# A nanobody against an Oikopleura dioica BACK domain-containing protein

This site on a BACK domain-containing protein from Oikopleura dioica mixes glutamates, nonpolar side chains and exposed strand backbone. A binder must cover the nonpolar parts without stranding charges or hydrogen-bonding groups away from water.

Target sequence: MRNAKHCLGLYKNQPTSVGCYKWNHQKAETLSATGWIALPDHPKRISDHSLVGLENQSMLLIGGADYGNWGAAQTGIWQLKDENWNQIGELMQANNHGSAIYIGRSIYYFGHVSKAIQRLDFNETEEFQNVEEIGNQRVNNYLPVLFQTVSNYGSH

Starting nanobody: QVQLVESGGGVVQPGRSLRLSCAASGSTDNIRITGWYRQAPGKQRELVASIIIANGELNYADSVKGRFTISRDNSKNTMYLQMNSLKPEDTAVYYCYAYKREERPDGGKVARNYWGQGTQVTVSS

Every structure and every verdict on binding here is computed, not measured. Residues are numbered sequentially along each chain, without an antibody numbering scheme. Each step makes one substitution in the incumbent, the best design so far, and is judged against it.

## CDR3 and the target strand around Val131

Step 1. The binder's Asp106 has no stable contact with the target. Does D106G tend to improve or spoil predicted binding?

Result: It seems to do neither, and the incumbent stays. Glycine makes no lasting contact either, which probably explains the indifference, although the binder's Ile33 loses touch with target Gln87.

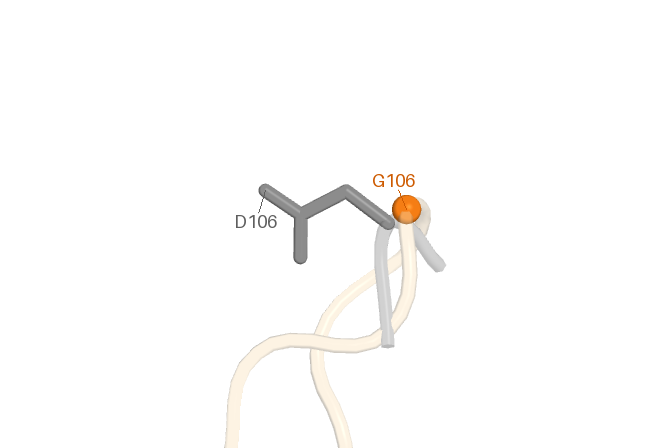
D106G, with no target residue near enough to draw; close-ups show the old side chain in gray, the new in orange and target residues in blue. Each close-up shows one of several predicted models, with close polar atoms joined by dashes; the text follows the consensus of the predictions, so the two can differ.

Step 2. The binder's Arg112 rests against target Asn130. Is predicted binding impaired by R112H?

Result: Yes, and the incumbent stays. Histidine still touches Asn130, so the contacts do not explain the drop. Losing positive charge near an acidic surface may matter.

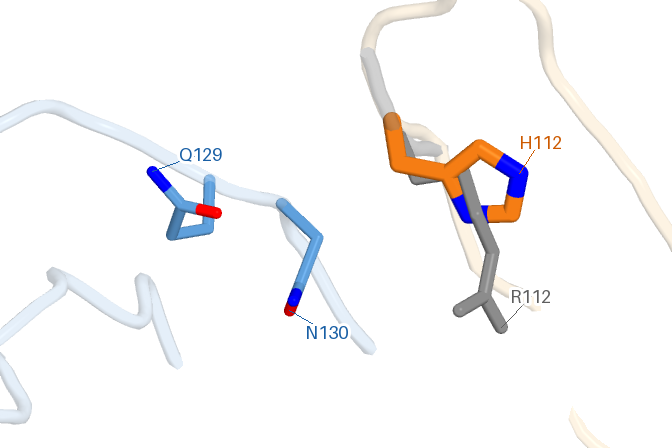
R112H with target Gln129 and Asn130.

Step 3. The binder's Val110 lies against target Asn130 and Glu132. If only predicted improvements are worth making, does V110S qualify?

Result: It qualifies; predicted binding goes up, and Ser110 is carried forward. Serine touches only Glu132, while the binder's Arg104 gains a hydrogen bond to the backbone of target Glu133. A small, uncharged polar group may fit these polar surroundings better.

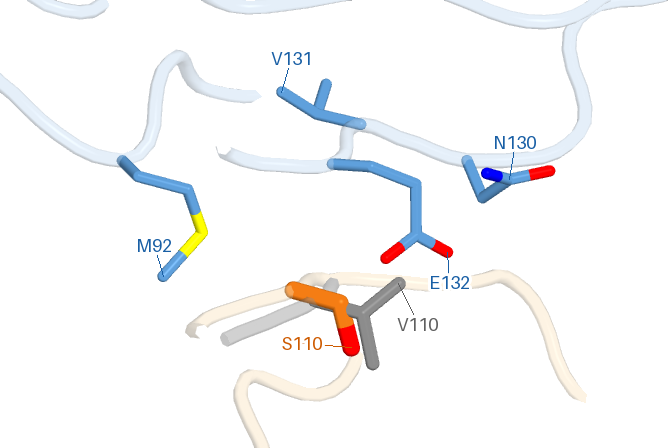
V110S with target Met92, Asn130, Val131 and Glu132.

Step 4. The binder's Ala111 forms a backbone hydrogen bond with target Val131. Is A111I expected to help or harm binding?

Result: It is expected to harm it, and Ala111 stays. Isoleucine keeps the bond and presses against target Glu90, Met92 and Val131. However, the binder's Arg101 loses its hydrogen bond to target Leu91, and its Ile33 leaves target Gln87. The extra bulk probably displaces neighbours.

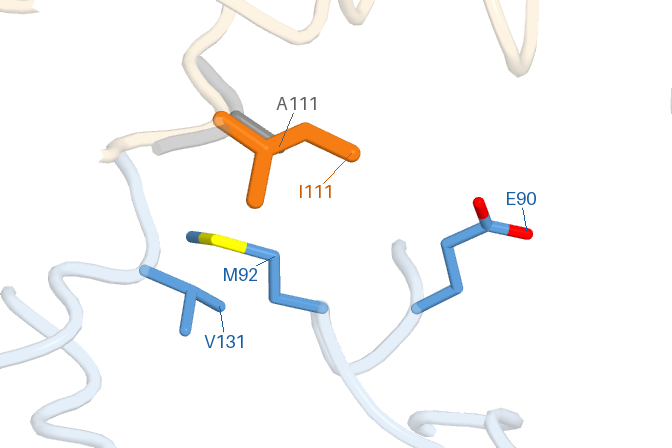
A111I with target Glu90, Met92 and Val131.

## CDR1 and CDR3 near target Glu90 and Phe128

Step 5. The binder's Arg32 lies against target Glu90 and forms a salt bridge with it. Does R32S weaken predicted binding?

Result: Yes, so Arg32 stays. Serine hydrogen-bonds to Glu90, but this apparently cannot replace arginine's opposite charge and long contact surface.

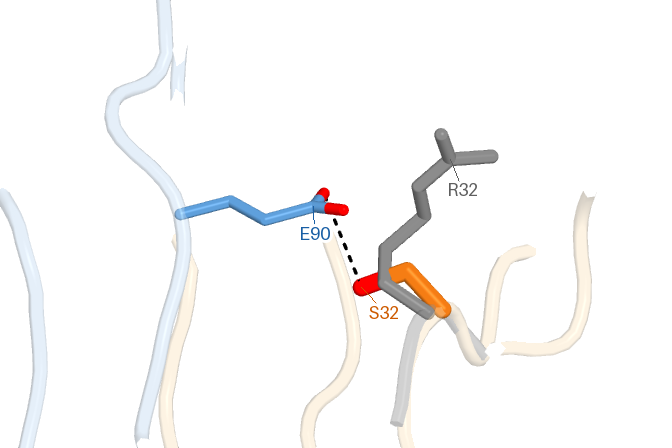
R32S with target Glu90.

Step 6. The binder's Asn113 hydrogen-bonds to the backbone of target Phe128 and pairs backbone to backbone with Gln129. Does N113I earn a place by raising predicted binding?

Result: It does, and Ile113 joins the incumbent. The Gln129 pairing survives, while nonpolar contact with Phe128 replaces the hydrogen bond to it. Covering this aromatic residue is probably worth more, and isoleucine also suits a strand conformation.

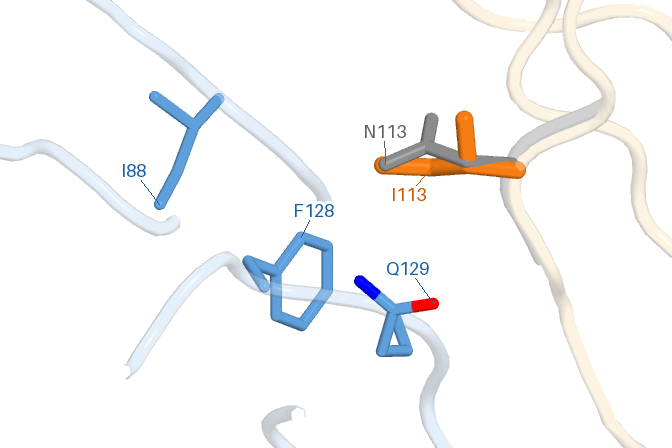
N113I with target Ile88, Phe128 and Gln129.

Step 7. The binder's Ile33 sits on target Gln87 and Gly89. Does I33L make modelled binding better or worse?

Result: Neither, it seems, and Ile33 stays. Leucine keeps these contacts and reaches target Ile88, with no clear benefit. Either nonpolar shape appears to cover the patch adequately.

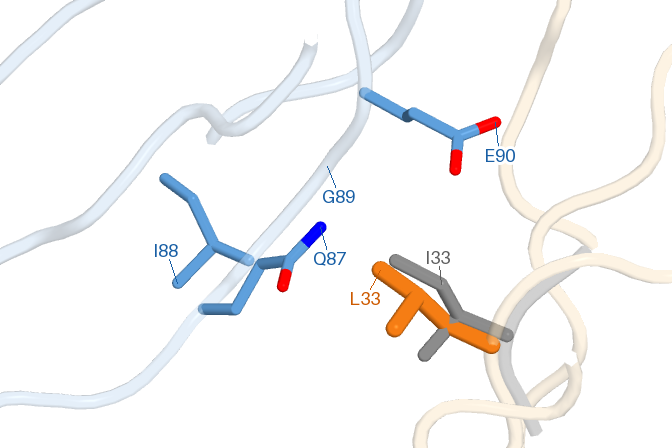
I33L with target Gln87, Ile88, Gly89 and Glu90.

Step 8. The binder's Arg101 makes a salt bridge with target Glu90, hydrogen-bonds to the Leu91 backbone and touches Met92. Does predicted binding suffer with R101M?

Result: It suffers, and Arg101 stays. Methionine retains only the Met92 contact. It can mimic arginine's nonpolar stem, so the missing charged, hydrogen-bonding tip is the likely cause.

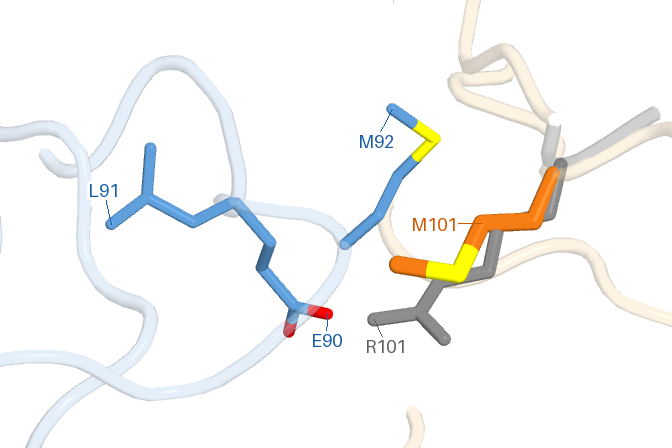
R101M with target Glu90, Leu91 and Met92.

## CDR3 beside target Glu132 and Glu133

Step 9. The binder's Ser110 touches target Glu132. On a budget reserved for predicted gains, does S110N qualify?

Result: It doesn't; predicted binding goes down, and Ser110 stays. Asparagine still touches Glu132, as the binder's Arg104 now does, but target Glu133 loses its hydrogen bond from Arg104 and its side-chain contact with binder Lys109. The larger residue may unsettle the loop.

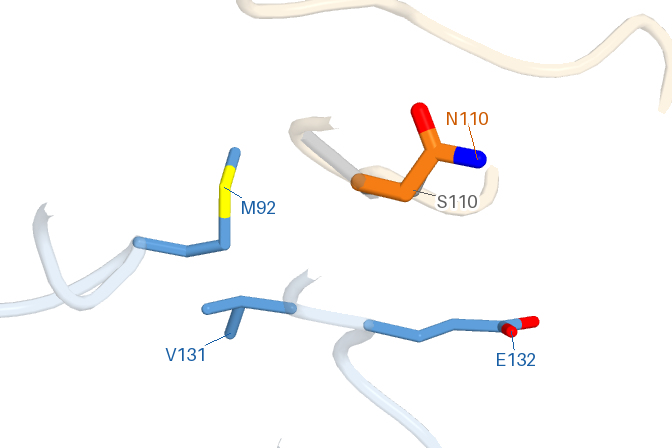
S110N with target Met92, Val131 and Glu132.

Step 10. The binder's Lys109 lies along target Glu133, and their backbones are hydrogen-bonded. Does K109S tend to improve or spoil predicted binding?

Result: It tends to spoil it, and Lys109 stays. Serine keeps both interactions with Glu133, so these offer no explanation. Lysine's length or its attraction to nearby glutamates may contribute.

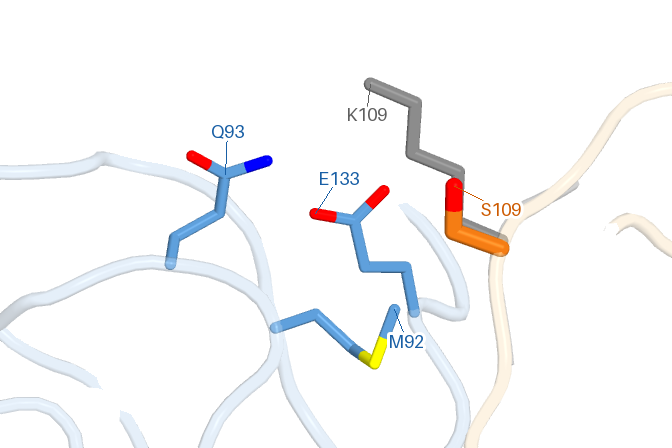
K109S with target Met92, Gln93 and Glu133.

Step 11. The binder's Ser110 still rests on target Glu132. Is modelled binding impaired by S110D?

Result: Yes, and serine is retained. Aspartate puts a negative charge against Glu132, and the binder's Arg104 loses its hydrogen bond to target Glu133. Repulsion probably adds to the cost of a larger side chain.

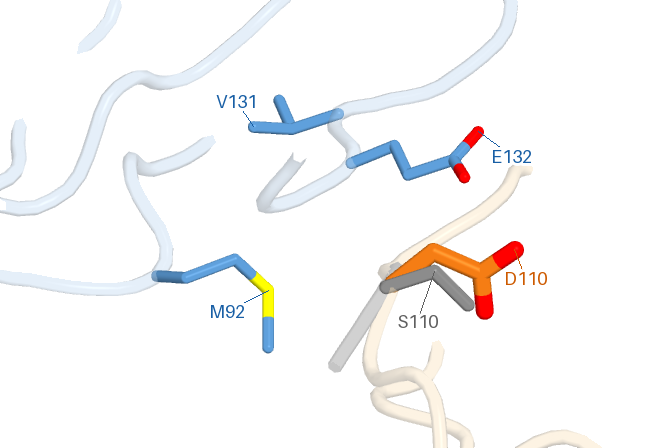
S110D with target Met92, Val131 and Glu132.

## The surface from target Gln87 to Glu133

Step 12. The binder's Tyr99 contacts target Gly89, Glu90 and Phe128, and hydrogen-bonds to the Glu90 backbone. Does Y99F count as a predicted improvement?

Result: It does, and Phe99 is carried forward. The hydrogen bond goes, but the ring keeps its contacts and adds target Val131, while the binder's Ala111 meets target Met92. Without the hydroxyl, the ring may settle more snugly into this largely nonpolar spot.

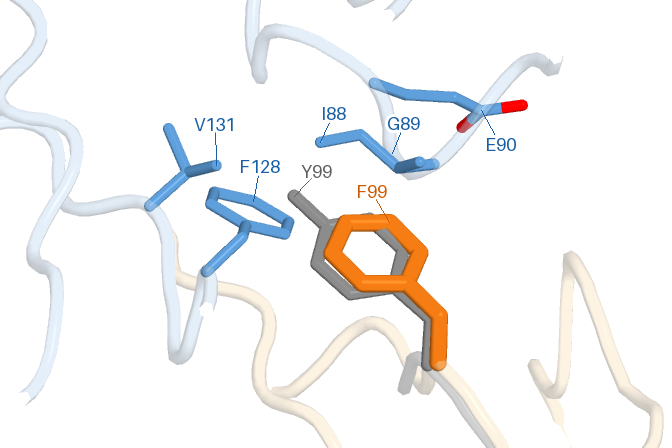
Y99F with target Ile88, Gly89, Glu90, Phe128 and Val131.

Step 13. The binder's Ile33 covers target Gln87 and Gly89. Which way does I33K move predicted binding?

Result: Sharply down, and Ile33 stays. The binder shifts, and the lysine only grazes target Glu90. Binder Arg32 loses its salt bridge to Glu90, and binder Gln44 its hydrogen bond to target Lys81. Since leucine is tolerated, this position probably needs a nonpolar side chain.

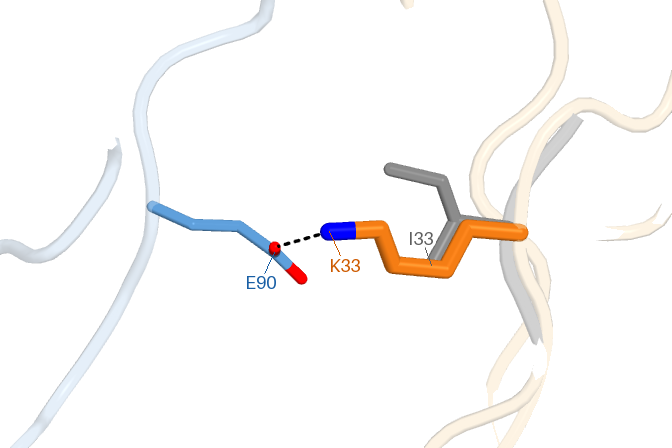
I33K with target Glu90, the old binder superimposed on the new pose.

Step 14. The binder's Phe99 nestles against target Gly89, Glu90, Phe128 and Val131. Does F99W weaken predicted binding?

Result: Yes, so Phe99 stays. Tryptophan also reaches target Gln129 and Asn130, but binder Lys109 and Ala111 lose target Met92, and binder Ile113 trades its contact with target Phe128 for Gln129. The larger ring seems to push its neighbours out of place.

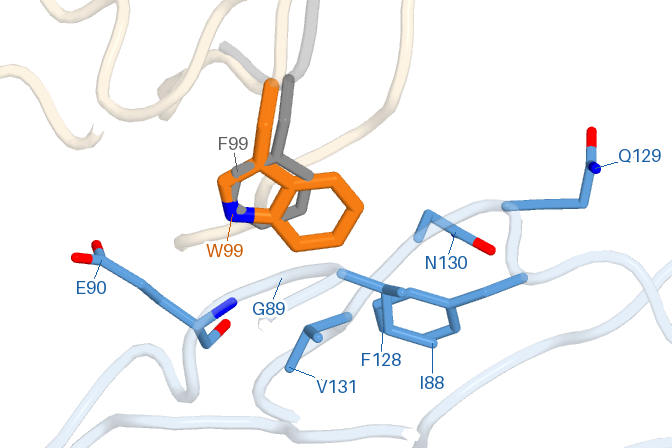
F99W with target Gly89, Glu90 and the stretch from Phe128 to Val131.

Step 15. The binder's Ala111 now touches target Met92 as well as pairing with the Val131 backbone. Does A111D qualify as a predicted gain?

Result: It doesn't; predicted binding falls steeply, and Ala111 stays. Aspartate keeps both interactions, but binder Arg32 no longer lies against target Glu90, and binder Ile33 and Ile52 leave target Gln87. A space apparently too tight for isoleucine probably suits a negative charge near Glu90 even less.

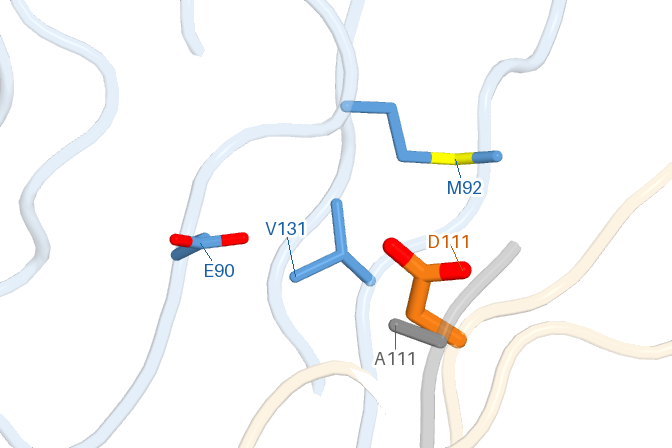
A111D with target Glu90, Met92 and Val131.

Step 16. The binder's Arg104 forms a salt bridge with target Glu132 and a hydrogen bond to the Glu133 backbone. Is R104S expected to improve or spoil binding?

Result: It is expected to do neither, and the incumbent stays. Serine makes no lasting contact, while binder Asn59 and Tyr60 gain hydrogen bonds to target Asn84. Either these compensate or Arg104 contributes little, so its Glu133 bond is a doubtful explanation for serine's advantage at position 110.

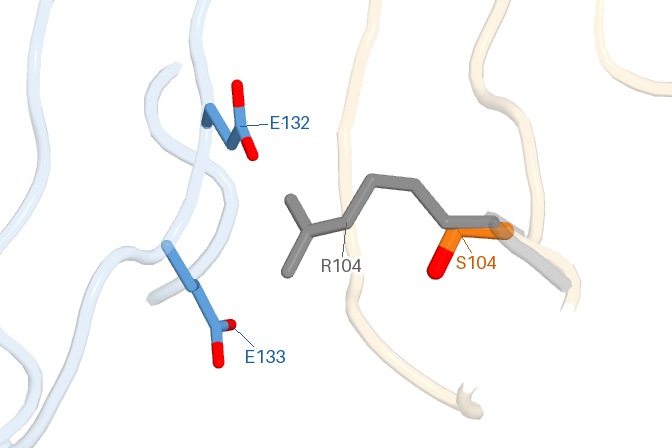
R104S with target Glu132 and Glu133.

Step 17. The binder's Phe99 remains against target Gly89, Glu90, Phe128 and Val131. Is predicted binding impaired by F99R?

Result: Yes, severely, and Phe99 stays. The binder adopts a different pose, with the arginine touching target Thr75, forming a salt bridge with Glu90 and hydrogen-bonding to the Leu91 and Met92 backbones. These apparently cannot make up for leaving the nonpolar patch at Phe128 and Val131.

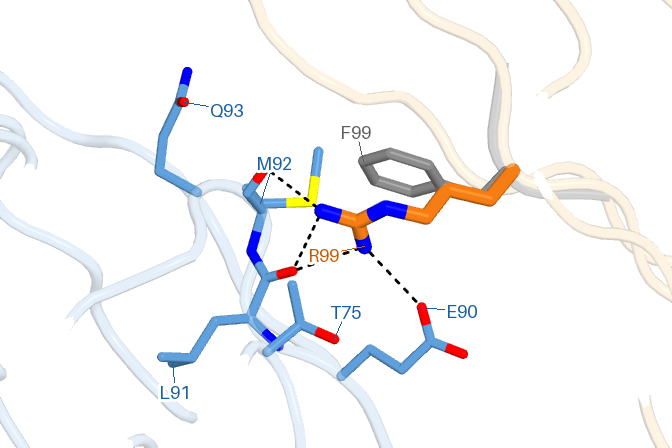
F99R with target Thr75, Glu90, Leu91, Met92 and Gln93, the old binder superimposed on the new pose.

## What the site asks of a binder

The best design carries V110S, N113I and Y99F. It is predicted to bind far better than the starting nanobody, with a confidently modelled interface.

Final sequence: QVQLVESGGGVVQPGRSLRLSCAASGSTDNIRITGWYRQAPGKQRELVASIIIANGELNYADSVKGRFTISRDNSKNTMYLQMNSLKPEDTAVYYCYAFKREERPDGGKSARIYWGQGTQVTVSS

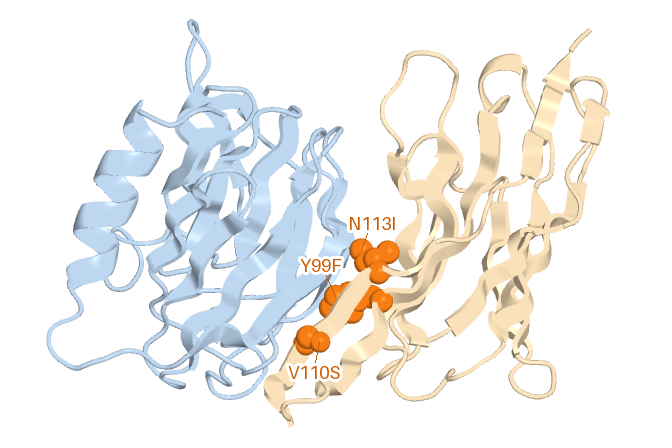
The final complex, with the target pale blue, the binder pale orange and the side chains that differ from the start as orange spheres.

The predictions favor a CDR3 whose backbone pairs with target Gln129, Val131 and Glu133 through binder positions 113, 111 and 109. They favor nonpolar cover for target Phe128 from binder Phe99 and Ile113, and isoleucine or leucine at binder position 33 over target Gln87 and Gly89.

Around this core, they favor binder Arg32 and Arg101 facing target Glu90, and keeping binder Lys109 and Arg112, though the reasons for that pair are less clear. Small side chains do best at binder positions 110 (serine) and 111 (alanine), while 104 and 106 tolerate the substitutions tried.

They disfavor positive charge at binder positions 33 and 99, negative charge at 110 and 111, and extra bulk at 99, 110 and 111, even when it adds contacts.